The binder covered a loop-rich surface of the target, a rhodanese domain-containing protein, where exposed backbone groups lay beside nonpolar side chains. The binder was a nanobody (VHH). All structures and binding effects described here came from computation rather than measurement.

Target sequence: MPSPVSEVPAAPSDIALQHFSRRLTFETDCSDVHASQQAGEVDFVLVDVRGPLAYERGHVPGAINIPTRSLTAQSLAAYPKTTLFVVYCAGPHCNGANKAAVRLATLGYPVKEMIGGVMGWLDEGFRLTGLVERVADTAVSCDC

Starting binder sequence: EVQLVESGGGLVQAGGSLRLSCVASGIISEYRFMAWYRQPPGNERDWVATILSRNEKYADSVKGRFTVSRDNAKNTLYLQMNSLEPEDTATYYCWDGKSKIWGQGTLVTVSS

Structure prediction before any mutation:
Amino acid sequence: MPSPVSEVPAAPSDIALQHFSRRLTFETDCSDVHASQQAGEVDFVLVDVRGPLAYERGHVPGAINIPTRSLTAQSLAAYPKTTLFVVYCAGPHCNGANKAAVRLATLGYPVKEMIGGVMGWLDEGFRLTGLVERVADTAVSCDC
Amino acid sequence: EVQLVESGGGLVQAGGSLRLSCVASGIISEYRFMAWYRQPPGNERDWVATILSRNEKYADSVKGRFTVSRDNAKNTLYLQMNSLEPEDTATYYCWDGKSKIWGQGTLVTVSS
């Protein structure tokens, strides 16, 4: 009898290739963001799309705060259209980064999500900037 | 509040060089997206250059002639302008992506 994992067969490999290759164009992860920062080779604007209070309590070093509803043509007017934005929210339980990516793409900006958000950052053992700098002991709620 | 103050503008002959400075009232980190813009007389502000970490980008009209850099110890962003042309005549502005604040501008006039 097939296990619960194999009960639904995997997609054909050519379909899987298309699917997962496309995901790489939408997403980056906390480890890649952190590695870019450590190497001094940041070529993206990191955006925390949570509310200002969550941002002040603790955010990824180098991130600016632009809550999703504040991603407008006016608020972004001075960013050249070639600017790569990388957005994140609280964690995988929140779709706030996806909503922000939709807004940025609608405005014509290149965009990726940093998957894992604040939760993923802390799970990697990376530090936050702000009032809560400790790894992993604080529940992270969606505040998008 | 962050304030940005540009300096280094002036009158220069075509083919000459100038270095503009933008001094910030706060710390400029390597992660901070900063840019130079210019506004030619009677026209809109045009993007000139962007710096983010060691990543520099330039408008096509200035590539190879202008170089953006920063000195974090001095909280200063620079624009080195070489091989200046009369079409480079403009008020040059510094912009900070985090605060979204503009400097007051510094005038560059390039005479033929």

Residues were numbered sequentially along each chain, not by an antibody scheme. Each mutant was built on and compared with the baseline, the best design up to that point.

## L52I/N55S

The complex with the binder bearing L52I/N55S was predicted to be much tighter than the starting one. In CDR2, L52 had packed against target D43, F44 and V45, whereas I52 covered V42, D43 and F44. The smaller S55 kept the contact N55 had made with target D43. A β-branched side chain may have fitted this loop better, although the two mutations were not separated. Both entered the baseline.

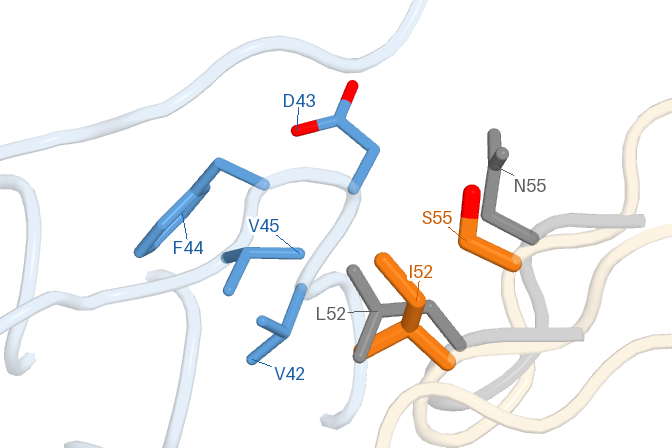
L52I/N55S beside target V42, D43, F44 and V45, with old side chains in gray, new ones in orange and target residues in blue. Each close-up shows one of several predicted models, with close polar atoms joined by dashes; the text goes by what most predictions agree on, which may be fewer bonds.

## S55A/K100I

In the S55A/K100I mutant, predicted recognition of the target was poorer. A55 in CDR2 only grazed target V42 and D43, and I100 in CDR3 lost the lysine's contact with target S75. Contacts also shifted in CDR1. Polar side chains may have suited the aspartate and serine better. The baseline was retained.

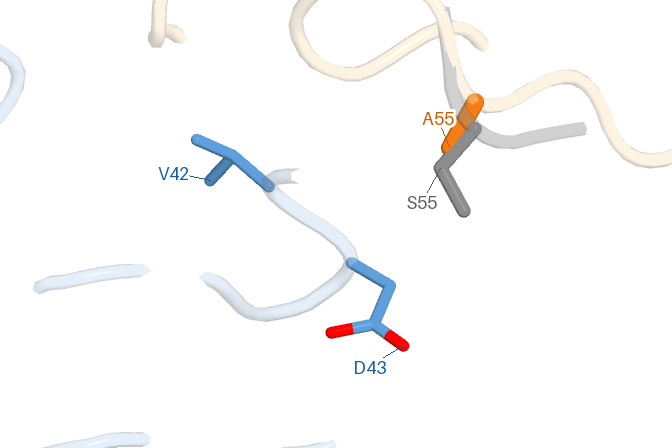
S55A beside target V42 and D43.

## R54H/W95I

The computed verdict on R54H/W95I was a greatly impaired binder. In CDR2, R54 had hydrogen-bonded to the backbone of target A39 and G40, but H54 reached only G40. In CDR3, I95 kept the tryptophan's contact with target A78 but not Y79. Binder F33 and W102 also lost target T83 and A78, respectively. The combined losses may have mattered more than any single one. Neither mutation was kept.

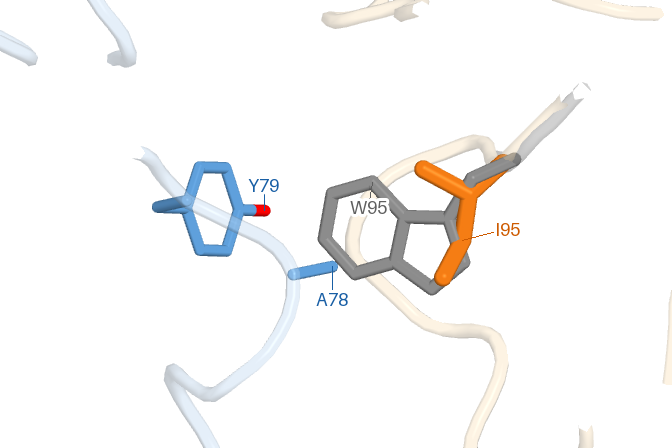
W95I beside target A78 and Y79.

## T50F/E56A

T50F/E56A was flagged for a predicted gain in affinity. In CDR2, T50 had only brushed target P80, while F50 packed against it. Position 56 made no stable contact before or after. Aromatic rings pack well on proline, which offered a plausible explanation, though an indirect effect of E56A remained possible. Both mutations were carried forward.

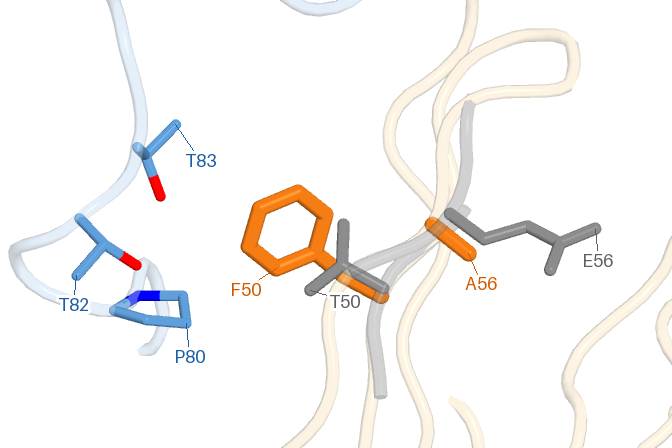
T50F/E56A with target P80, T82 and T83.

## E30T/F33L

With E30T/F33L, the modelled complex was looser than the baseline's. In CDR1, neither E30 nor T30 engaged the target steadily, and L33 touched the same target residues as F33: V45, Y79, P80 and T83. Binder R54 gained a salt bridge to target E41. These contacts did not explain the decline, and the mutant was dropped.

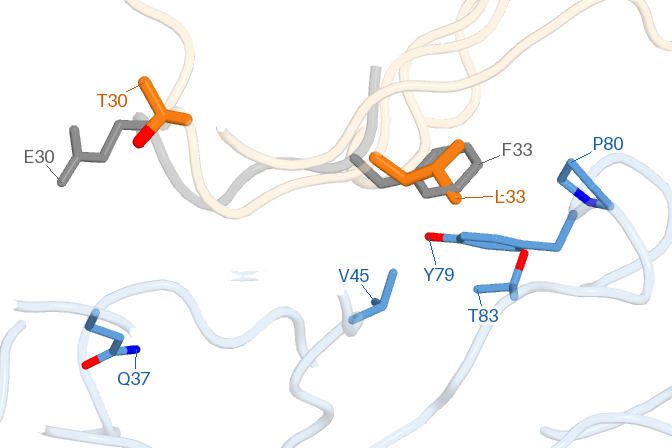
E30T/F33L with target Q37, V45, Y79, P80 and T83.

## F50T/K100R

The F50T/K100R mutant was expected to recognize the target less well. T50 still met target P80, but without an aromatic face. In CDR3, K100 had lightly touched target I66, S75 and Y79, and R100 skimmed only I66 and S75. Loss of the ring was a plausible but unisolated cause. The baseline stood.

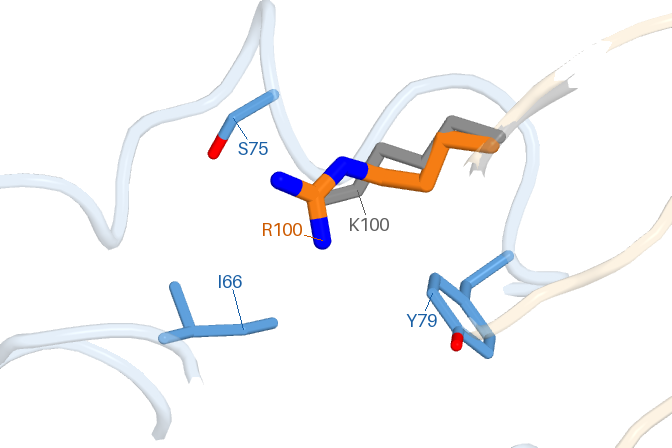
K100R near target I66, S75 and Y79.

## S29D/F33L

For S29D/F33L, the prediction was an improved binder. In CDR1, D29 gave up the serine's faint contact with target G62, and L33 again preserved packing on target V45, Y79, P80 and T83. Binder Y31 lost target P61. The contacts offered no clear reason for the gain. Because F33L had fared worse alongside E30T, the accompanying mutation appeared to matter. S29D/F33L joined the baseline.

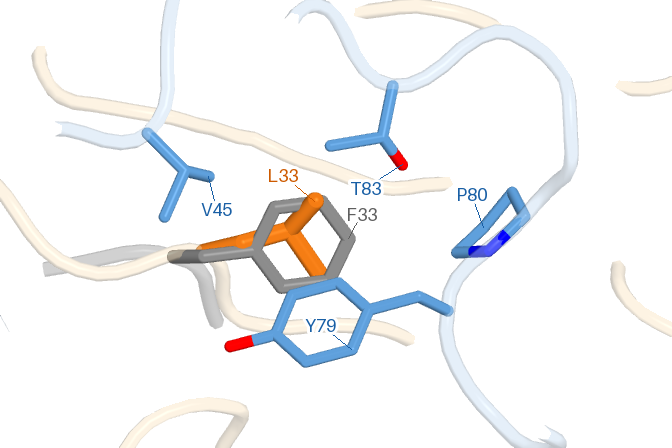
F33L among target V45, Y79, P80 and T83.

## Y31N/G97S

Y31N/G97S drew a flag for a large predicted loss of affinity. In CDR1, Y31 had lain against target Q37, V42 and G62, which the shorter N31 scarcely reached. In CDR3, S97 touched target Y79 but lacked the glycine's backbone hydrogen bond to it. Binder L33 also lost target Y79 and P80, and binder R54 lost its bond to target G40. Removing the ring, restricting the glycine backbone, or both may have unsettled the interface. The mutant was discarded.

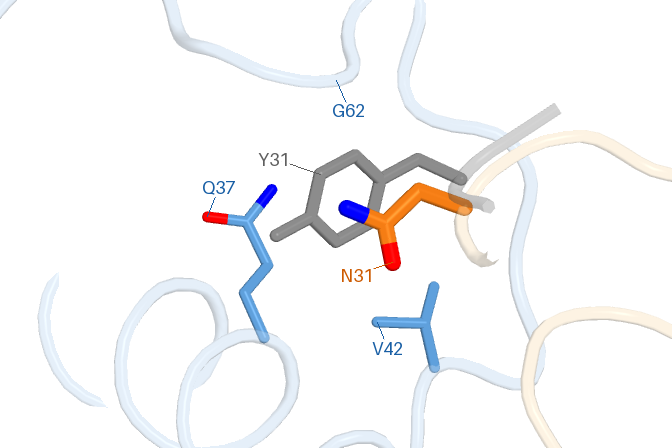
Y31N beside target Q37, V42 and G62.

## F50Y/R54T

The complex formed with F50Y/R54T was predicted to be about as tight as the baseline's. Y50 preserved aromatic packing on target P80. T54 bonded to the backbone of target G40 but not A39, and binder K57 lost its bond to the backbone of target T82. Those bonds seemed dispensable here, unless Y50 compensated for them. The baseline was unchanged.

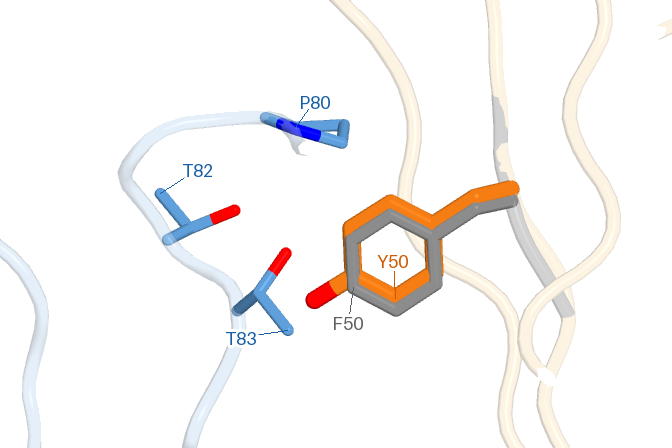
F50Y with target P80, T82 and T83.

## Y31D/K57R

In the Y31D/K57R mutant, computed recognition was far poorer. No reliable bound structure emerged, so new contacts could not be assigned. In the baseline, Y31 had covered target Q37, V42 and G62, and K57 in CDR2 had bonded to the backbone of target T82. A short, charged aspartate probably suited the tyrosine's partly nonpolar site poorly, although K57R may have contributed. Neither was adopted.

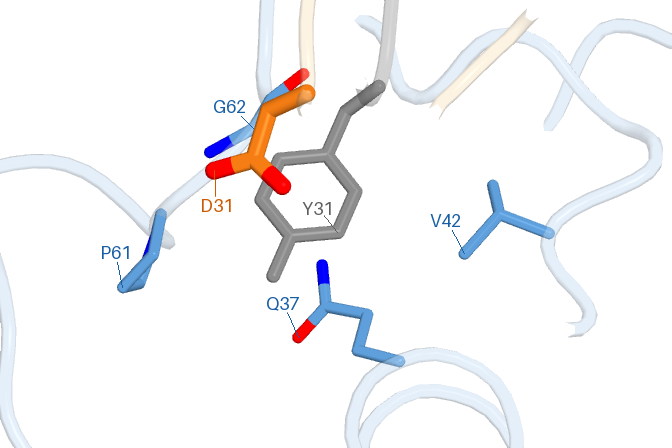
Y31D with target Q37, V42, P61 and G62.

## G97Y/K98M

G97Y/K98M was judged by prediction a severely impaired binder. In the baseline's CDR3, the G97 backbone had bonded to target Y79, and K98 had rested on target I64. The mutant could not be placed on the target with confidence. A bulky ring may not have fitted the glycine's position, but its effect was not separated from that of K98M. The baseline was kept.

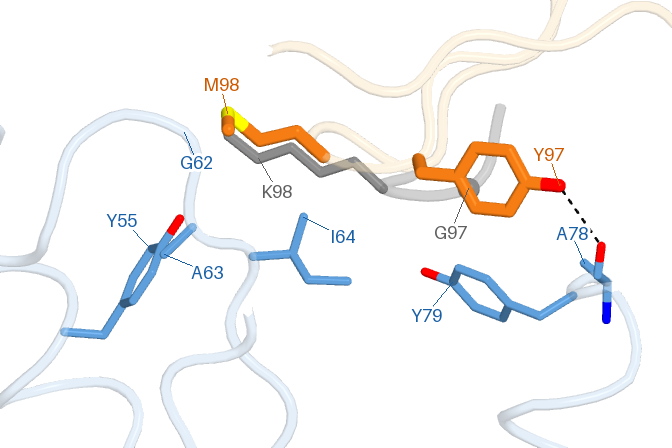
G97Y/K98M with target Y55, G62, A63, I64, A78 and Y79.

## L33F/K100R

The flag on L33F/K100R was an expected loss of affinity. F33 kept the leucine's target partners, and R100, like K100 in this baseline, bonded to the backbone of target S75. Binder Y31 regained target P61, while binder K57 lost its bond to target T82. These small shifts did not clearly explain the result, and the mutant was set aside.

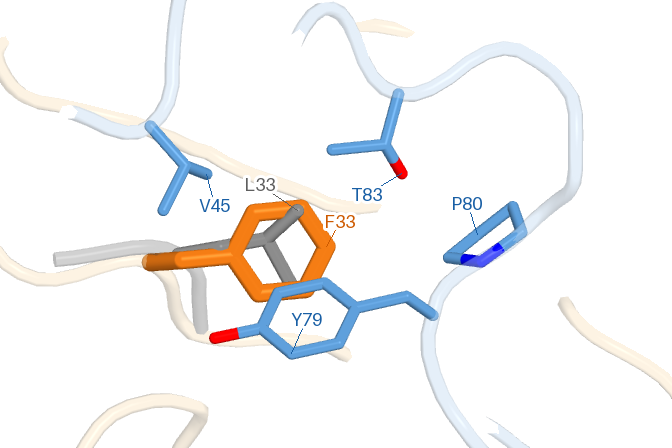
L33F among target V45, Y79, P80 and T83.

## K57H/W95I

The binder bearing K57H/W95I was modelled to hold the target about as tightly as the baseline. H57 lost the bond to target T82 and only grazed D43, while I95 again kept target A78 but not Y79. CDR3 contacts rearranged: K98 left target I64, took over the backbone bond to target Y79 from binder G97, and bonded to the backbone of target N65. Binder R32 picked up I64. This may have offset the losses, and it showed that W95I was not always costly. The mutations were not carried forward.

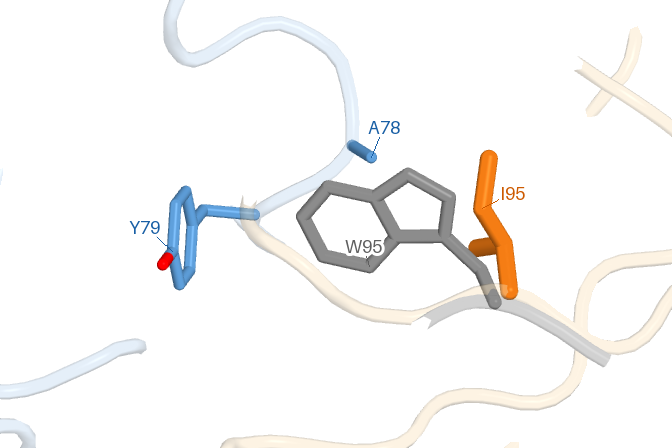
W95I with target A78 and Y79.

## L33F/F50T

Predicted recognition was weaker in the L33F/F50T mutant. F33 met the same target residues as L33, whereas T50 made only marginal contact with target P80, on which F50 had packed. This was again consistent with a preference for a ring at position 50, though L33F could have shared the cost. The baseline remained.

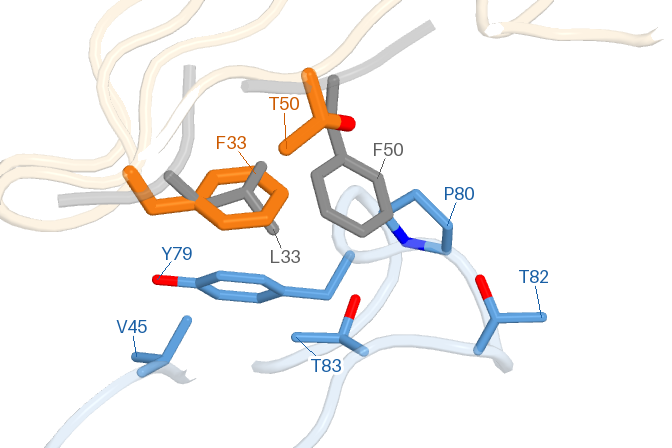
L33F/F50T with target V45, Y79, P80, T82 and T83.

## Y31H/S53I

The verdict computed for Y31H/S53I was a much poorer binder, with no trustworthy binding orientation. In the baseline, Y31 and the CDR2 residue S53 had both packed on target V42, and S53 had bonded to the backbone of target G40. A smaller, more polar ring at 31, or added bulk without a hydroxyl at 53, may have disrupted this site. Neither mutation was retained.

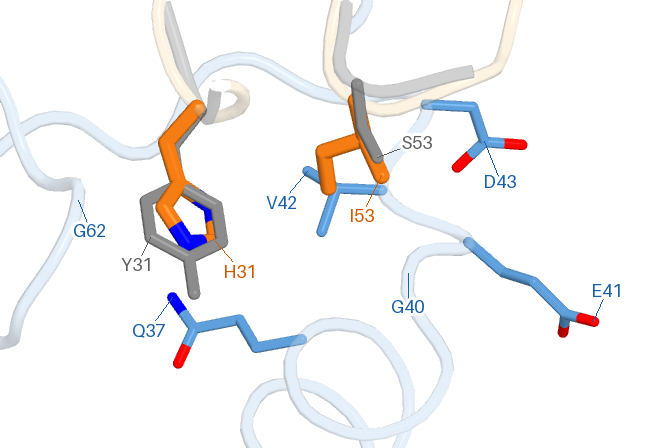
Y31H/S53I laid onto the baseline's pose, with target Q37, G40, E41, V42, D43 and G62.

## Final design and target preferences

The best design carried S29D/F33L/T50F/L52I/N55S/E56A. It was predicted to bind far better than the starting nanobody, through a confidently modelled interface.

Final binder sequence: EVQLVESGGGLVQAGGSLRLSCVASGIIDEYRLMAWYRQPPGNERDWVAFIISRSAKYADSVKGRFTVSRDNAKNTLYLQMNSLEPEDTATYYCWDGKSKIWGQGTLVTVSS

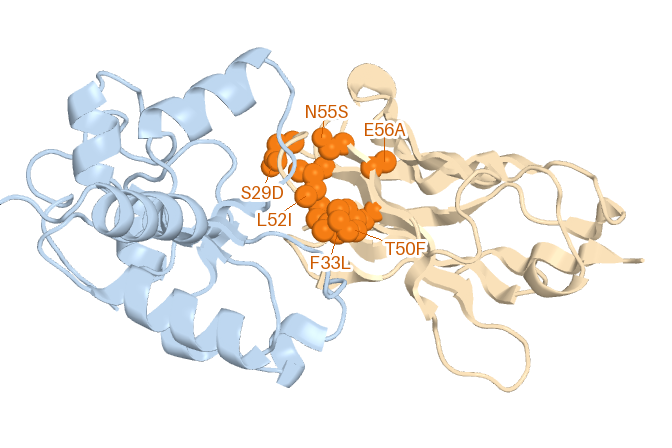
The final complex, with the target in pale blue, the binder in pale orange and side chains that differ from the start as orange spheres.

Because mutations came in pairs, preferences at single positions remained inferences. Around target A78, Y79 and P80, the predictions favored nonpolar packing, with leucine at binder position 33 and an aromatic ring at 50, supported by framework Y37, W47 and W102. Along the target's G40–F44 loop, they favored isoleucine at binder position 52, small polar side chains at 53 and 55, and a hydrogen-bond donor at 54.

The predictions also favored keeping binder Y31 against target Q37, V42 and G62, and binder G97 beside target Y79, since every mutant replacing either fared far worse. Those replacements were the clearest changes to avoid, followed by threonine at 50 and substitutions of K100. Binder positions 54, 57 and 95 tolerated change in some combinations but not in others.